User: How does this starting minibinder sit on its target, an aspartate kinase from a bioreactor metagenome?

Target: MFAQGALRAAKFLVGKKSGLYNMKNVVTEHDAASRLFSLENQAAVIIRSFAKEDAFASRVFDVIAEHGVFVDMIACSEPDEQSLSIGFSLNESELSEALNAINELTRNGYGCDIRTRSDLTKLTLEGTGMALQHGVASQLFSTLRKENIHIWLITTSETRIEFCVESVHALRAADAIRQQFHIG

Starting binder: SDISVIFLNFKGNNYTIILDEDTGDFVVLLGDKEITAQQAYEKVKEDFEKFPKAFRELLERVLELEAQ

A model of the two together, with the target as the first chain:
């Protein structure tokens, strides 16, 4: 029934005007998240260029690819007007080769500051309404905050939130998330 | 592991500093040659303030560790 969800939402919204619903019912009615996956043996890499250059990010990923390294969870930002920050994750077994590639890139110019963290597990929270559901990311952060579990990287798309936690905390994080989001 | 890395070309010299934040182990390279933190400092000291802040801070940290 393609319209079943819309009908349920309409009935729920009518109750809103009369005060018949609560936040628990709204989350349950939206069916925002349905699956949780984990991928062990991950590392995070955070790169800051010493000077902002338009092509720096593309050049970094070009040399990483030329070295046969697969990267994931890509993010770029400008922490200030003078620099560019690049973050990504990868299997920790490829971390040394990724650093070799970046080193070769920077030898003929100014360089970069890199911070890496290994012993991470990537968790993927997946659902059909992830990007359309207000509050799913907030509930995720709240759940992990209550467990005192740090998030190293996070990316979102229309159907998933992916994030890295220290592997020693990964089972506890997964259990708390499954409980909060009512997953298997 | 929690690792800090600098790759920097300054006036034609390629500097590499790698520090394992958890263990305090480090390596310093000039080009492809491993050198001591003190040797790196002697190389850069007359231009030290022209180096990026991140480079200066990481070199000072490994100098302190080497002296222990």
């Amino acid at each position: 029934m393609f319209a079943q969800g819309a009908l349920r939402a309409a009935k729920f919204l009518v109750g809103k005007k009369s005060g018949l619903y609560n936040m628990k019912n709204v989350v349950t009615e939206h069916d925002a998240a349905s699956r949780l996956f984990s991928l062990e043996n991950q590392a995070a890499v955070i790169i800051r260029s010493f000077a902002k250059e338009d092509a720096f990010a593309s050049r970094v990923f070009d040399v990483i690819a030329e070295h046969g390294v697969f990267v994931d969870m890509i993010a770029c930002s400008e922490p200030d007007e003078q620099s560019l920050s690049i973050g990504f994750s990868l299997n920790e077994s490829e971390l040394s080769e990724a650093l070799n590639a970046i080193n070769e890139l920077t030898r003929n110019g100014y360089g970069c500051d890199i911070r890496t963290r290994s012993d991470l597990t990537k968790l993927t929270l997946e659902g059909t309404g992830m990007a359309l559901q207000h509050g799913v990311a907030s509930q995720l952060f709240s759940t992990l905050r209550k467990e005192n579990i740090h998030i190293w990287l996070i990316t979102t798309s229309e159907t998933r939130i992916e994030f890295c936690v220290e592997s020693v905390h990964a089972l506890r994080a997964a259990d708390a998330i499954r409980q909060q989001f009512h997953i298997g | 592991s929690d690792i800090s890395v600098i790759f920097l070309n300054f006036k034609g010299n390629n500097y590499t500093i790698i520090l394992d934040e958890d263990t305090g182990d480090f390596v310093v390279l000039l080009g492809d040659k491993e050198i001591t933190a003190q040797q790196a400092y002697e190389k850069v000291k007359e231009d030290f303030e022209k180096f990026p802040k991140a480079f200066r801070e990481l070199l000072e940290r490994v100098l302190e560790l080497e002296a222990q």

Model: All structures and binding effects here are predicted, not measured. The binder's first strand pairs with a target strand, its residues 1, 3, 5 and 7 hydrogen-bonding backbone to backbone with target Ser118, Thr116, Ile114 and Cys112. Binder side chains also reach an adjacent target helix and the loop residue Phe50.

User: Round one mutates binder Ser4 to Asn and Phe7 to Leu. What happens?

Model: Binding is predicted to weaken sharply, with no reliable pose. Ser4 only grazes the target, whereas Phe7 nestles against target Leu99, Ile102, Asn103, Thr106 and Ile114. Leucine may underfill that site, but the two mutations cannot be separated.

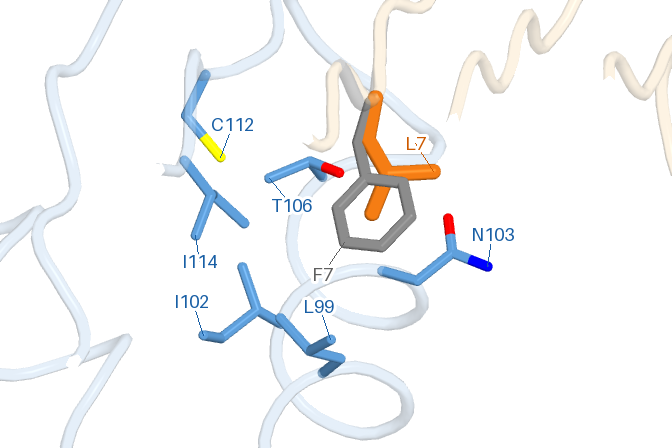
Phe7 to Leu near target Ile102, Thr106 and Ile114, with the old side chain gray, the new orange and target residues blue. The close-ups each come from a single predicted structure, whose polar contacts are dashed; the description keeps to bonds found in a majority of the models.

User: What about Leu8 to Tyr with Asn14 to Leu?

Model: That is a large predicted loss, and the binder's placement becomes uncertain. Originally, Leu8 rests on target Phe50, and Asn14, in the second strand, on target Arg107. A bulkier ring or the loss of a polar amide could be responsible.

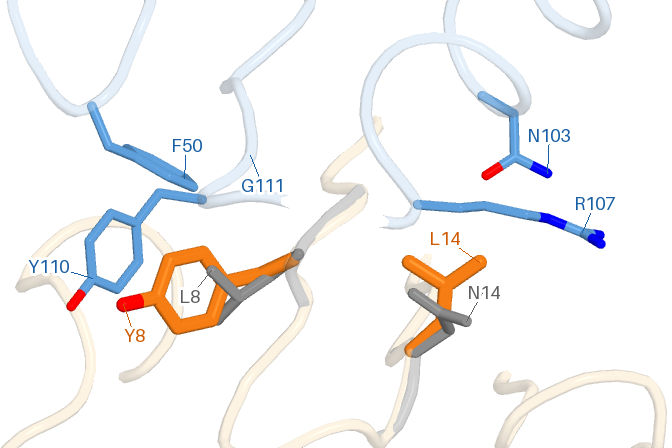
Leu8 to Tyr and Asn14 to Leu, with target Phe50 and Arg107.

User: And Phe7 to Ser alone?

Model: The modelled interaction gets much weaker, with no dependable pose. Small, polar serine cannot cover the largely hydrophobic surface between the target's helix and strand, which suggests the ring is an anchor.

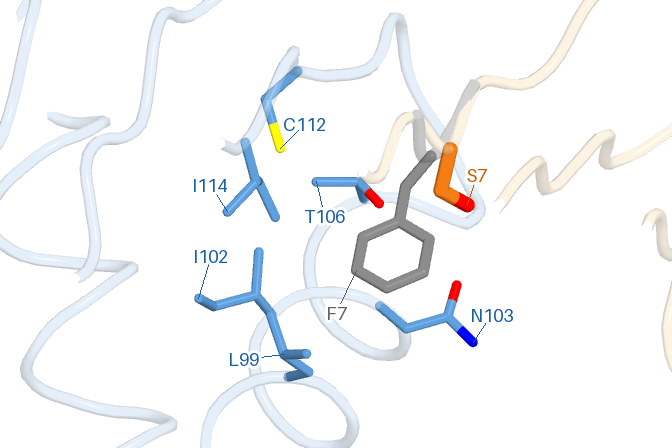
Phe7 to Ser among target Leu99, Ile102 and Ile114.

User: What does Ser1 to Arg do?

Model: It is predicted to boost binding, so this becomes the current lead. Both residues make the same backbone hydrogen bonds to target Ser118 and Asp119, leaving the gain unexplained by contacts.

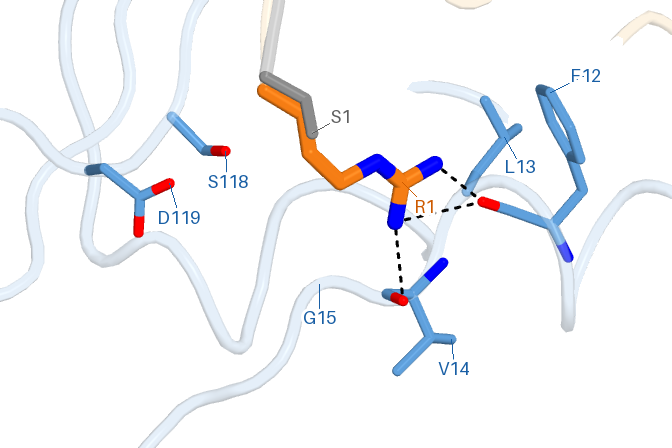
Ser1 to Arg beside target Ser118 and Asp119.

User: Suppose that Arg1 goes to Tyr, and Leu8 to Met?

Model: This is expected to be a far weaker binder than the current lead, and it has no convincing pose. Tyrosine removes a charge near target Asp119, while methionine puts a more flexible chain where leucine meets target Phe50. Either might matter.

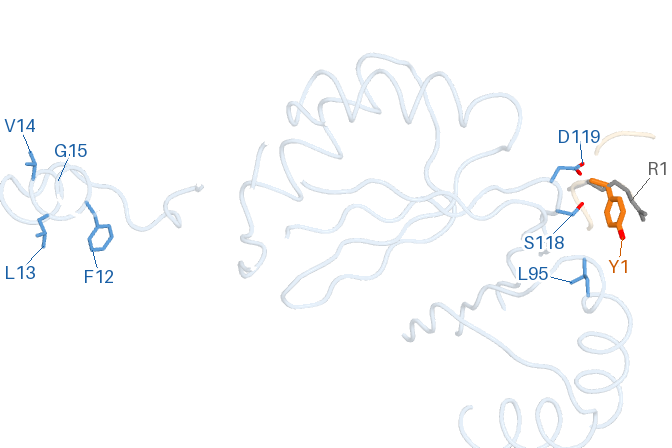
Arg1 to Tyr, with target Ser118 and Asp119.

User: How about two loop mutations, Asp22 to Tyr and Lys33 to Leu?

Model: They are predicted to diminish binding greatly, leaving the pose unresolved. Asp22 merely brushes target Arg117 and Lys33 has no lasting target contact, so the contacts offer little explanation.

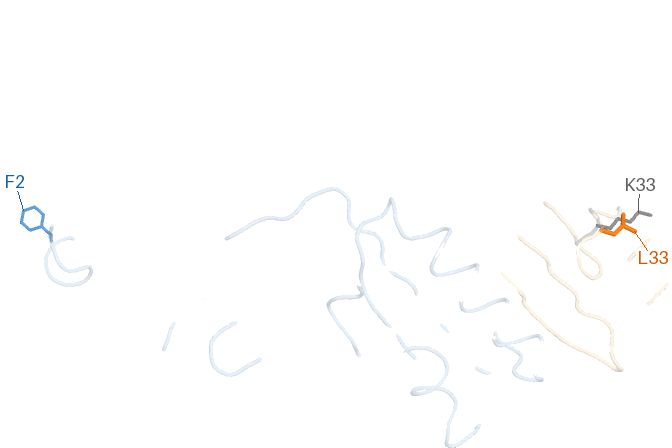
Lys33 to Leu, with target Phe2.

User: What follows from Ile6 to Pro?

Model: A steep predicted loss, without a trustworthy pose. Ile6 lies against target Phe50 and Asp113, in the middle of the paired strand. Proline lacks a backbone NH and suits strands poorly, so it probably distorts the pairing as well as the packing.

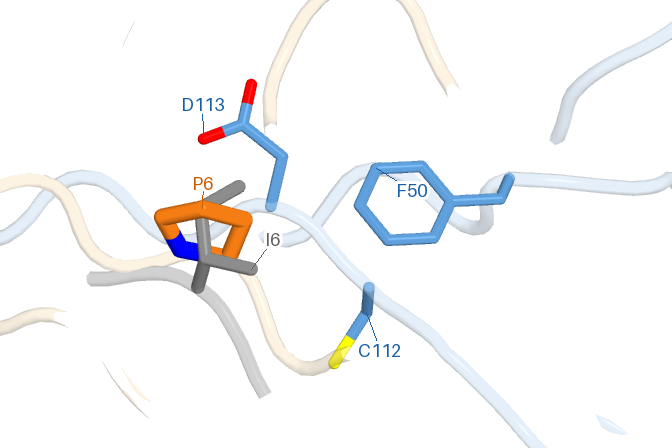
Ile6 to Pro near target Phe50 and Asp113.

User: And Asn14 to His?

Model: The modelled interaction gets stronger, and His14 joins Arg1 in the current lead. Histidine keeps asparagine's contact with target Arg107 and adds a hydrogen bond to target Thr106. Binder Asn9 also gains one to that arginine's backbone. A polar ring that both packs and bonds seems to suit this helix.

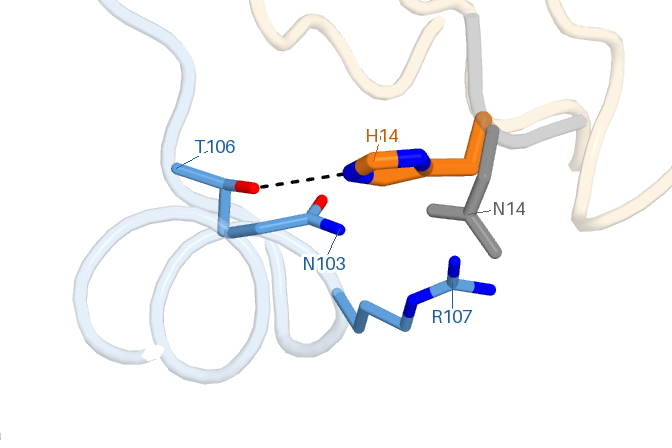
Asn14 to His, with target Asn103, Thr106 and Arg107.

User: What if Pro52 goes to Lys?

Model: Binding is predicted to weaken severely, and no clear pose emerges. Pro52 sits in a binder loop against target Phe50. Flexible, charged lysine is probably a poor replacement for a compact ring on that aromatic surface.

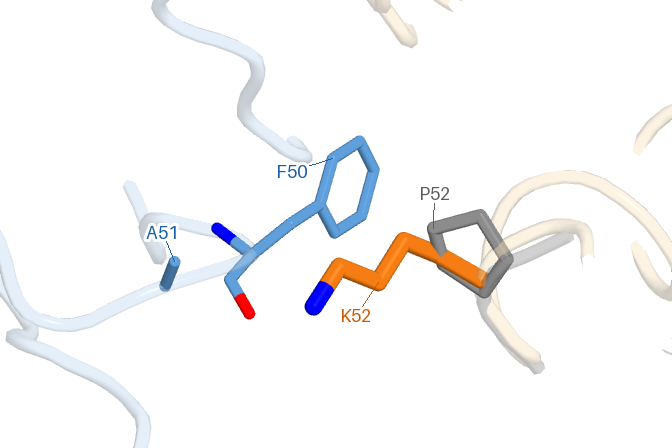
Pro52 to Lys beside target Phe50 and Ala51.

User: And Pro52 to Val?

Model: This too is expected to be a much weaker binder, its placement in doubt. Valine is small and nonpolar, so hydrophobicity alone seems insufficient. Proline's shape or backbone rigidity may be what holds the loop against target Phe50.

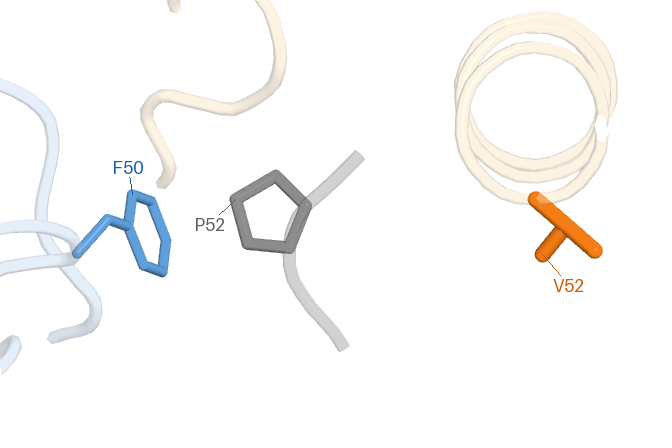
Pro52 to Val beside target Phe50.

User: How does Asp22 to Ile with Asp32 to Glu fare?

Model: The pair is predicted to diminish binding. Ile22 loses aspartate's faint contact with target Arg117, and Glu32 only skims target Arg107, where Asp32 forms a salt bridge. The longer side chain may misplace the charge, though neither mutation is tested alone.

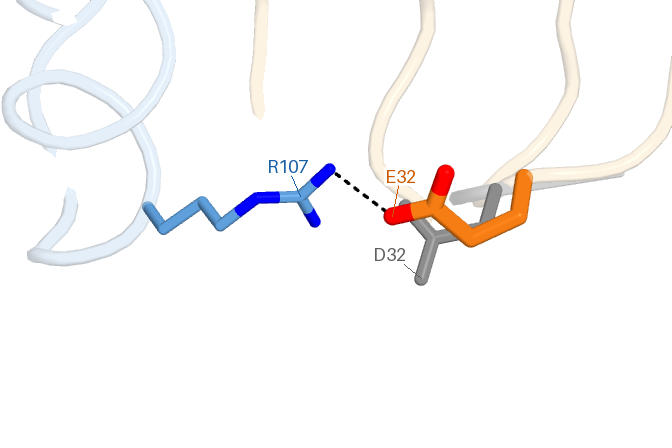
Asp32 to Glu, with target Arg107.

User: What about Ser4 to Arg with Asn9 to Ser?

Model: Together they give a predicted gain, and both enter the current lead. Where Ser4 hardly reaches the target, Arg4 lies against target Asp113 and forms a salt bridge with it. Ser9 retains asparagine's hydrogen bonds to the backbone of target Thr106 and Arg107. Elsewhere, binder Ala54 gains packing with target Phe50, while binder Val5 loses it with target Ile114. The new charge pair is a plausible cause, but is not isolated.

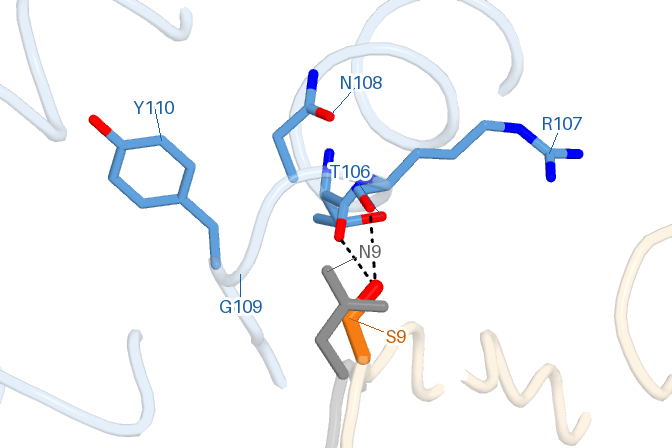
Asn9 to Ser, with target Thr106 and Arg107.

User: What does Phe7 to Tyr do?

Model: Predicted binding is about unchanged, so Phe7 stays. Tyrosine preserves the ring's packing and adds a hydrogen bond to target Leu99's backbone, while binder Ser9 loses its bond to target Arg107. The site apparently accepts either ring.

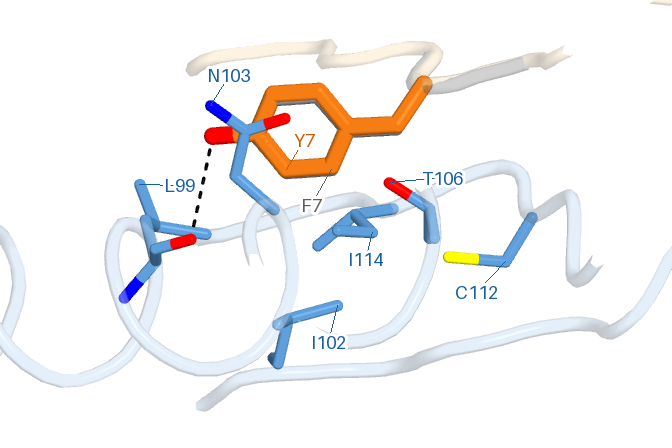
Phe7 to Tyr among target Leu99, Ile102 and Ile114.

User: And Asp2 to Asn?

Model: The modelled interaction holds roughly steady, and the current lead keeps Asp2. Asparagine still touches target Arg117 but forfeits the salt bridges to it and target Arg115. Binder Arg4 loses packing on target Asp113 and sits near the like charge of Arg115, while binder Ile3 gains a backbone hydrogen bond to target Thr116. Those lost bridges appear dispensable.

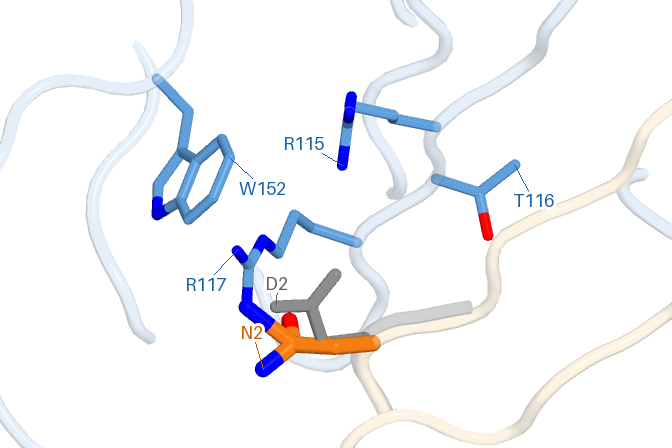
Asp2 to Asn, with target Arg115 and Arg117.

User: What about Gly31 to Trp?

Model: There is no clear predicted gain or loss, so Gly31 remains. Tryptophan reaches from its loop to lie on target Arg107, which glycine scarcely meets. Among other shifts, binder Asp2 loses its bridge to target Arg115, and binder His14 a hydrogen bond to target Asn103, perhaps offsetting the added packing.

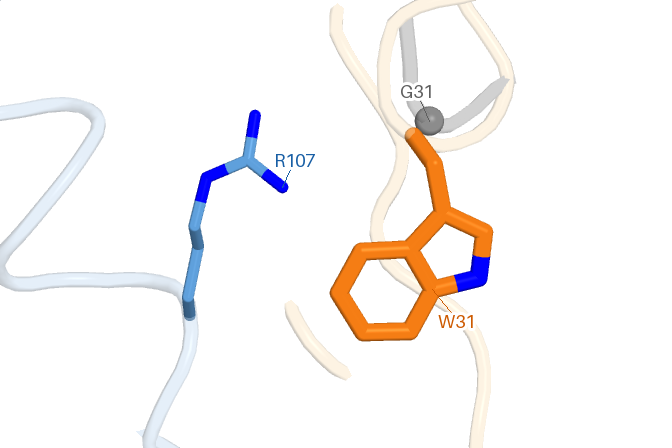
Gly31 to Trp, with target Arg107.

User: Which design comes out ahead overall?

Model: The one carrying Ser1 to Arg, Ser4 to Arg, Asn9 to Ser and Asn14 to His. It is expected to be a much stronger binder than the start, and its modelled interface is confident.

Final binder: RDIRVIFLSFKGNHYTIILDEDTGDFVVLLGDKEITAQQAYEKVKEDFEKFPKAFRELLERVLELEAQ

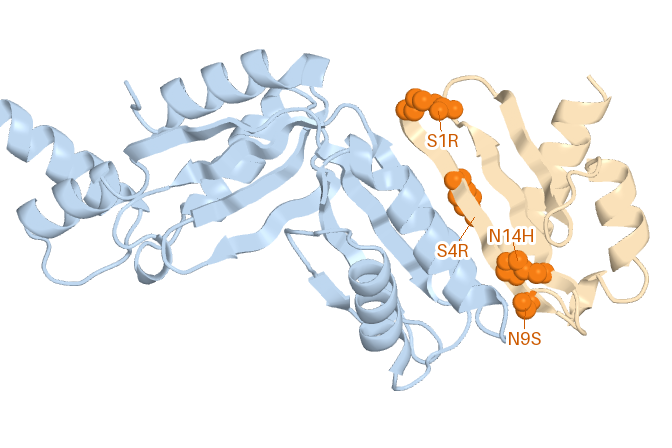
The final complex, with the target pale blue, the binder pale orange and the side chains that differ from the start as orange spheres.

User: So what does this target want from a binder?

Model: The predictions favor an unbroken strand paired along target Cys112 to Ser118, with Phe or Tyr at binder position 7 filling the site beside Ile102 and Ile114. Around target Phe50, they favor keeping the binder's nonpolar Ile6, Leu8 and Ala54, along with Pro52.

The preferred polar residues are Arg1 at the strand's tip, His14 against target Thr106 and Arg107, and Asp32 bridging to that arginine. Arg4, facing target Asp113, and Ser9, bonding to the helix backbone, are supported only as a pair.

The predictions argue against serine at position 7, proline at 6, and lysine or valine at 52. Changes to Leu8, Asp22, Asp32 or Lys33 also warrant caution, although those predicted losses all come from paired mutations.